Interviewer: The target is a DUF3575 domain-containing protein from Aquimarina, possibly just one domain of it.

Target sequence: MRKIVLILTFMVSLLRTGYSQETITSNQDKIASANYKNSIRLLPLSALYGEINFEYERILKNNFSLLLQAYGDFSNTDVVSNGTLVPESNITAYEIGLEIGGRYYFSKRKNAPKGWFIGAGIIGGYKEVDYNASIFNPRDYDTVMIGGSIKGGYQWVFKSGFTVGAANRIQYTQELSGPMNTYIDVLPEISIGYSW

Starting minibinder, 81 residues: MRYLYDVFPAKDADGRDVTVRIEIDLELDRVDVIITLEYLDGSPPITYIFRKRGIGAAFLLRSQRSFSIEEAKRYALGEDQ

The two are predicted to dock like this:
Amino acid sequence: MRKIVLILTFMVSLLRTGYSQETITSNQDKIASANYKNSIRLLPLSALYGEINFEYERILKNNFSLLLQAYGDFSNTDVVSNGTLVPESNITAYEIGLEIGGRYYFSKRKNAPKGWFIGAGIIGGYKEVDYNASIFNPRDYDTVMIGGSIKGGYQWVFKSGFTVGAANRIQYTQELSGPMNTYIDVLPEISIGYSW
Amino acid sequence: MRYLYDVFPAKDADGRDVTVRIEIDLELDRVDVIITLEYLDGSPPITYIFRKRGIGAAFLLRSQRSFSIEEAKRYALGEDQ
């Protein structure tokens, strides 16, 4: 409970910082700003747990954009019996997938891709799990994944095109075969990249 | 930090009645999912530890998409796919 509250408090603080920035820079930035149509970014926080994640955004309207995200996730899990540190087996999992969605930007006096946003998307992916057991007890499987996400946050685009974003993501994914697991993830995101 | 995640009754792969205890141990650089099968007939309990390592594992909900608590439960109970 406390750890969830701390994460939410941190994310709210980031959102408040972005709101304050918007208020201060309103008219001068709009007059001087270039019209950005594209953005490419990566999500470095996900690398801490084995995920590489890239996103591309295309501005379609002054406050609406299309978002394409590609990810790859690799995980290695040791199984240790009776609390020993010697692994009895090893579970390797990897997943690759795509998300297609959109963002709506609603900051006053800013256009996409700047300011406060909410977004949603659909996810399609493929996952393989290998249990690397030393004997004939195979539990390996593969599956197609489908799902969706919603996300809210704030994005900064500097005059150079350098782009930074902060967001909170809620994600739901479902395996379509094998054990048919369901996953619900709540993930803070930091994105860095370039807009033009 | 170690905490109780779930306790529930189940049957193991041989059909024996067990109480499943799932605990999660979070550290800065690792997460353990600890599943204990406590047998109602008095047999010695069996404990499985599913360990993932990585900087920041304790601060981010580790990706459940790569290996989940549900997958760990199936492994411990001997459920084939």

Where do they meet?

Designer: The binder's fourth strand pairs backbone to backbone with target D78, V80 and N82. The following loop lies across target Y49, E51, S75 and Y183, and a helix reaches target Y131 and N181. These structures and outcomes are model predictions, not measurements, and real binding may differ.

Interviewer: With that design as the reference, what does L61N+R65L do?

Designer: It is predicted to bind worse, and cannot be placed reliably on the target. Binder L61 has no stable contact, but R65 forms a salt bridge with target E51. Losing that charge may matter, though the substitutions aren't tested separately.

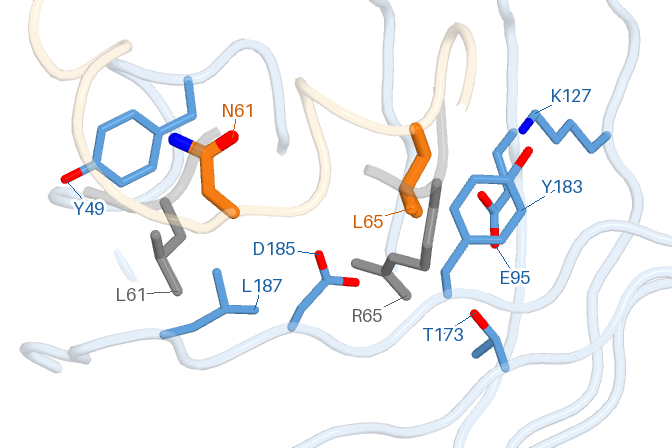
R65L and L61N near target Y49, E95 and D185, with old side chains gray, new ones orange and target residues blue. Dashes in these pictures mark polar contacts in a single prediction; some don't hold up in repeat predictions, and the text doesn't count them.

Interviewer: And aromatics at those positions, L61Y+R65Y?

Designer: Again a predicted loss, with an uncertain binding mode. Tyrosine cannot replace arginine's salt bridge either, and the added bulk at 61 could contribute.

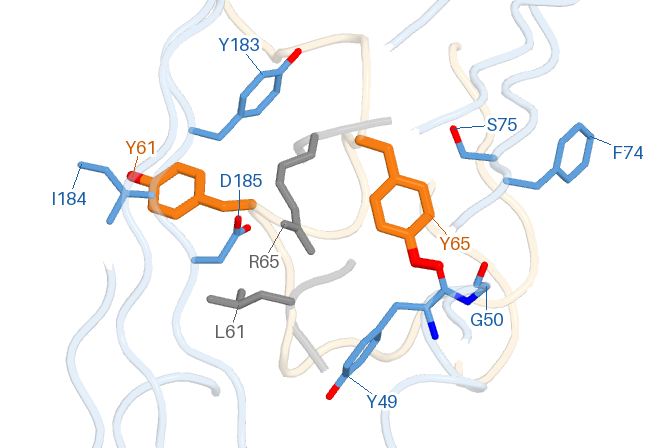
R65Y and L61Y with target Y49, S75, Y183 and D185.

Interviewer: What about P45R+I49M?

Designer: That is predicted to be neutral. Binder position 45 hardly meets the target either way. Methionine 49 keeps isoleucine's backbone hydrogen bond and side-chain contact with target V80, so either hydrophobic residue seems to serve.

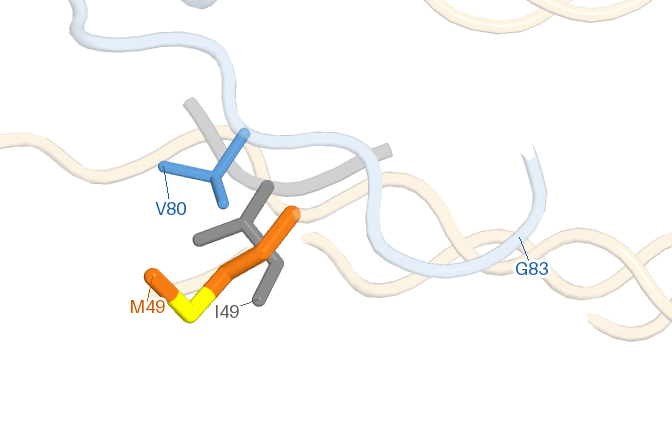
I49M beside target V80 and G83.

Interviewer: How does F50Y+L61F fare?

Designer: It comes out behind in the prediction, with no dependable placement. Binder F50 rests against target T77 and V79, where an added hydroxyl might fit poorly, but the change at 61 could equally be responsible.

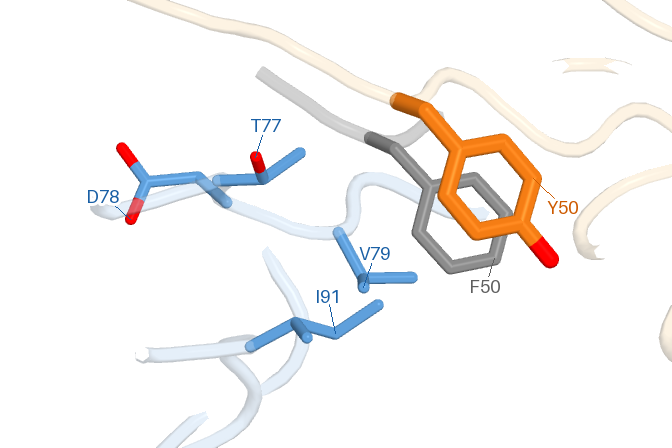
F50Y with target T77, V79 and I91.

Interviewer: And L26Q+F50M?

Designer: This variant is predicted to be deleterious, and its position on the target is unresolved. Methionine replaces the flat ring against target T77 and V79 with a flexible chain. Binder L26 only grazes target K3, so a polar glutamine there might instead disturb the binder's own fold.

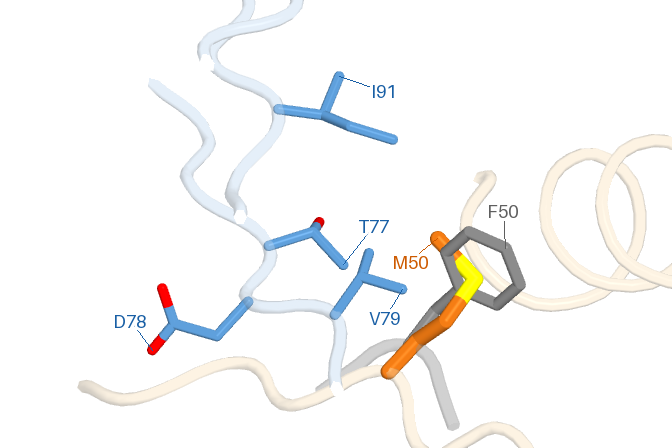
F50M with target T77, V79 and I91.

Interviewer: What happens with L26I+S63A?

Designer: The prediction is essentially unchanged. Binder I26 makes no lasting target contact, and alanine 63 touches target Y49 as serine does. A salt bridge appears between binder R53 and target D78, without a net benefit.

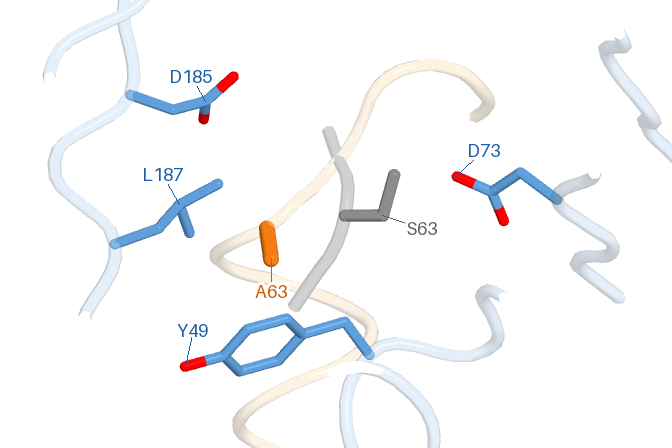
S63A with target Y49, D73 and D185.

Interviewer: What about R51I+E71D?

Designer: A predicted gain, and it becomes the reference. Binder position 51 keeps its backbone bond to target D78, and isoleucine generally suits strands. Binder E71 has a salt bridge to target K127 and hydrogen bonds to Y141 and Y183, but sits near the like-charged E175. The shorter aspartate trades all that for a hydrogen bond to target N181. Relieved repulsion may help, though either substitution could account for the gain.

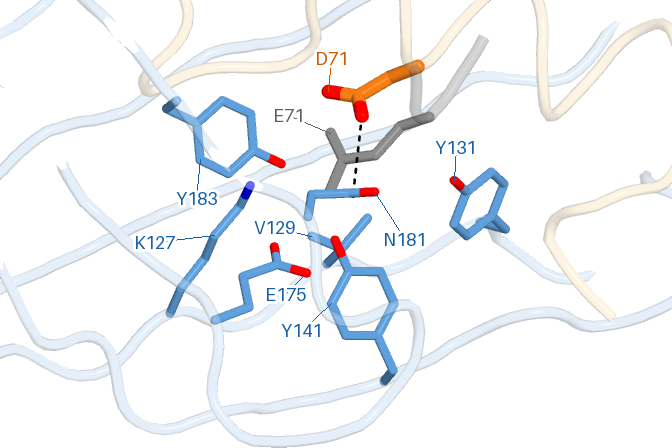
E71D with target K127, E175, N181 and Y183.

Interviewer: Then F67V+R74G?

Designer: It is predicted to bind worse. Valine 67 still contacts target T77 and I91 but no longer reaches Y131. Glycine 74 gives up arginine's hydrogen bond to target N181 and may also loosen the binder's helix.

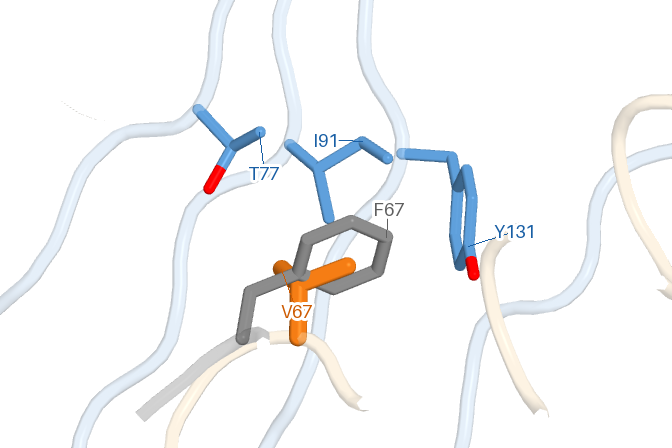
F67V with target T77, I91 and Y131.

Interviewer: What does I46D+Q64N do?

Designer: It comes out ahead in the prediction and is carried forward as the reference. Binder position 46 stays peripheral. Binder Q64 lies against target Y183 and bonds through its backbone to D185, whereas N64 hydrogen-bonds to target S75 and T77. Binder S63 now takes over the Y183 and D185 contacts. That rearrangement plausibly explains the gain, although N64 isn't tested alone.

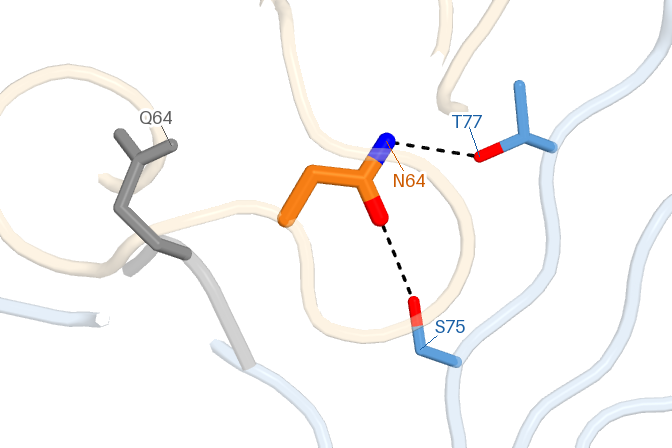
Q64N with target S75 and T77, the old binder laid onto the new pose.

Interviewer: And P45Q+S68L?

Designer: That brings a large predicted loss. Binder position 45 still just brushes target N82. Leucine 68 cannot make serine's hydrogen bond to target N181 and touches T77 instead, while binder N64 loses its bonds to target S75 and T77. I infer that a larger, nonpolar residue disrupts this polar network.

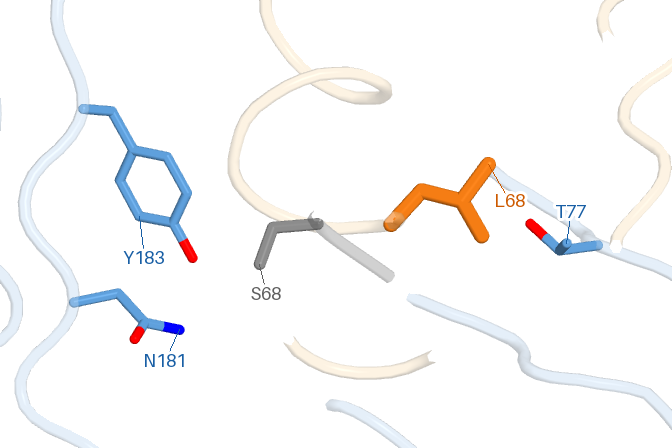
S68L with target T77, N181 and Y183.

Interviewer: How about I55K+R62T?

Designer: It is predicted to bind far worse. Binder R62 lies against target Y49 and L187 and forms salt bridges with E51, D73 and D185. Threonine, short and uncharged, can do little of that. Lysine 55 also largely gives up isoleucine's hydrophobic contact with target L48, and the binder shifts.

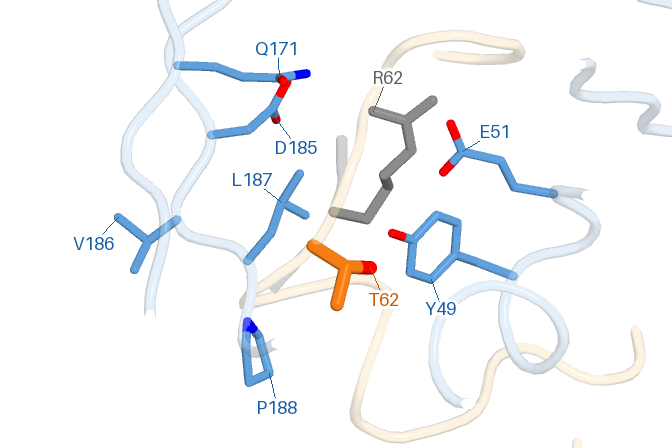
R62T with target Y49, E51, D185 and L187.

Interviewer: What about L61G+R65K?

Designer: It comes out level in the prediction. Glycine 61 loses leucine's contact with target P188 but keeps the backbone bond to V186. Lysine 65 drops arginine's links to target E95 and T173, yet retains the D185 salt bridge, the backbone bond to K127 and the Y183 contact. Those may be enough.

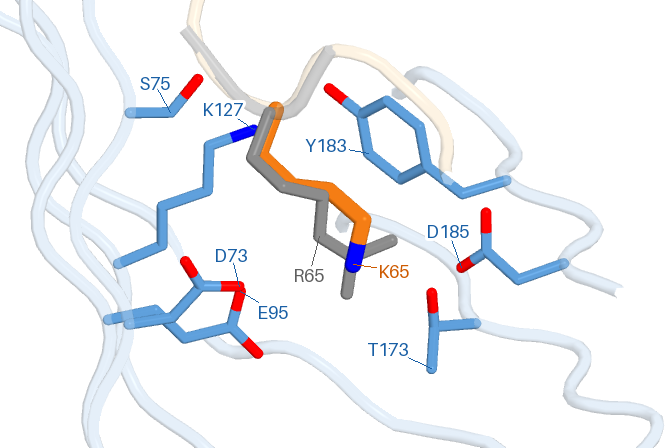
R65K with target E95, K127, T173, Y183 and D185.

Interviewer: And N64Q+E70D?

Designer: A predicted loss. Binder position 70 has little target contact either way. Glutamine 64 loses the hydrogen bonds to target S75 and T77, the binder moves, and its R62 leaves the acidic cluster. This fits the idea that asparagine's shorter reach suits the spot.

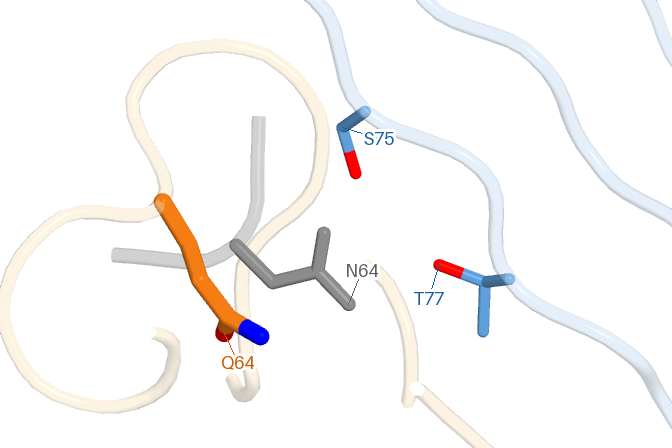
N64Q with target S75 and T77.

Interviewer: What does L61Q+R65K do?

Designer: It is predicted to be strongly deleterious. Glutamine 61 loses the backbone bond to target V186, lysine 65 moves over to target E51, and binder R62 loses its hold on target Y49, E51 and D73. Since L61G+R65K is neutral, the difference lies with glutamine 61, at least alongside K65. The contacts don't show why glycine is tolerated and glutamine isn't.

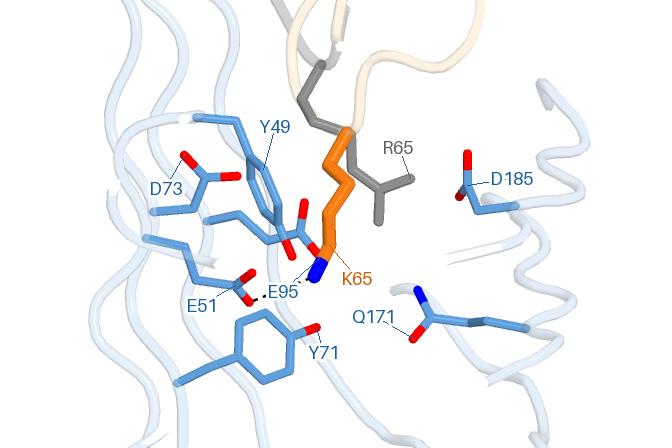
R65K with target Y49, E51, D73 and D185.

Interviewer: And I49L+S63V?

Designer: This one falls far behind in the prediction. Leucine 49 keeps the backbone bond to target V80. Valine 63 loses serine's contacts with target Y183 and D185, and the binder shifts, breaking its R62 salt bridges to target E51 and D73. Valine's branching or missing hydroxyl may be the trouble. The neutral alanine variant comes from the starting design, where S63 doesn't yet bond to D185.

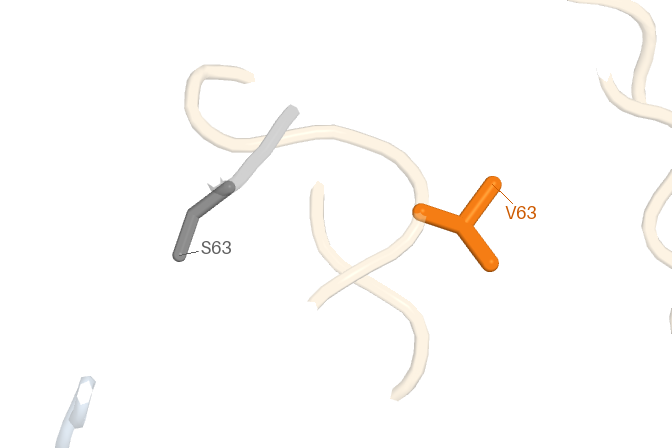
S63V, with the old binder laid onto the new pose and no target residue close enough to draw.

Interviewer: What about L40P+D71E?

Designer: It is predicted to bind worse. Glutamate 71 still bonds to target N181, but binder S68 no longer does, and binder F67 loses target Y131. The longer side chain may unsettle its neighbors. Proline 40 has no target contact but could affect the fold.

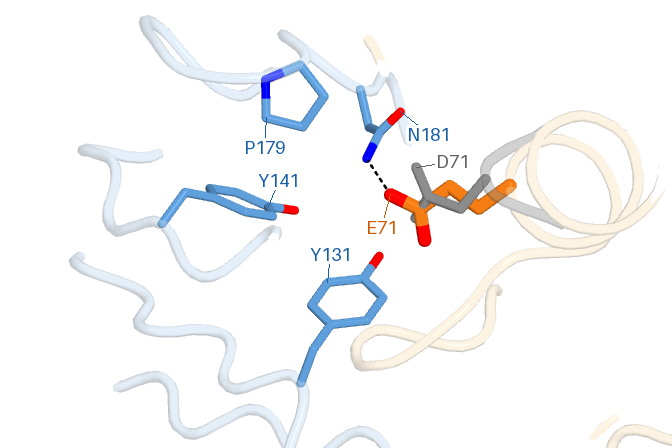
D71E with target Y131, P179 and N181.

Interviewer: How does L60F+Y75F fare?

Designer: It is predicted to be beneficial and becomes the reference. Binder L60 has no stable contact, whereas phenylalanine reaches target L48, Y49 and P188. Phenylalanine 75 gives up tyrosine's hydrogen bond to target S134, keeps the F136 contact and adds I135. Both plausibly improve hydrophobic packing, and their shares can't be separated.

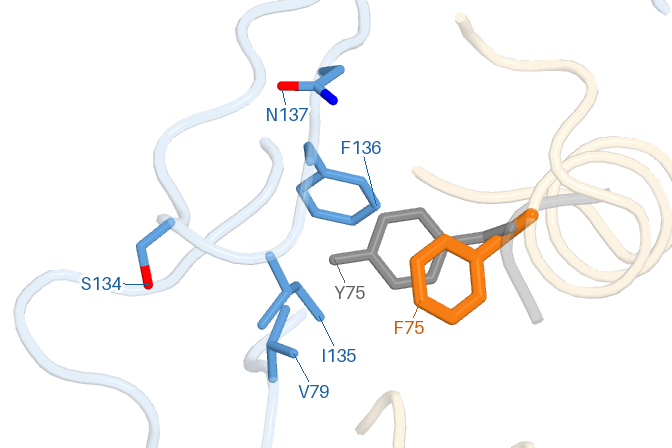
Y75F with target S134, I135 and F136.

Interviewer: Which design is best overall?

Designer: The one carrying I46D+R51I+L60F+Q64N+E71D+Y75F. It is predicted to bind far better than the start, with a confidently modelled interface.

Final sequence: MRYLYDVFPAKDADGRDVTVRIEIDLELDRVDVIITLEYLDGSPPDTYIFIKRGIGAAFFLRSNRSFSIEDAKRFALGEDQ

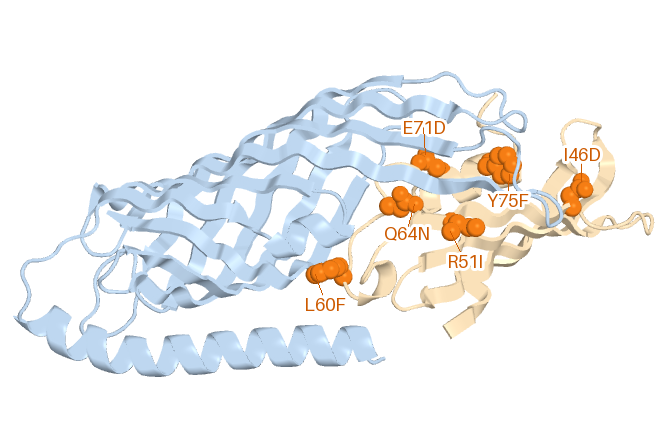
The final complex, with the target pale blue, the binder pale orange and side chains that differ from the start as orange spheres.

Interviewer: So what does this target want from a binder?

Designer: The predictions favor a strand whose positions 47, 49 and 51 pair with target N82, V80 and D78. They also favor phenylalanines on the hydrophobic patches: binder 50 and 67 by target T77, I91 and F136, 60 by target L48, Y49 and P188, and 75 by target I135 and F136.

In the binder loop, they favor arginine at 62 for target E51, D73 and D185, a positive charge at 65, and a backbone at 61 that can pair with target V186. Short polar residues suit the hydrogen-bonding sites: binder S63 for target D185, N64 for target S75 and T77, and S68 and D71 for target N181, which binder R74 also reaches.

They disfavor enlarging those short residues, removing the loop's positive charges, replacing the phenylalanines at 50 or 67, and putting glutamine at 61. Because the substitutions come in pairs, most of these preferences remain inferences.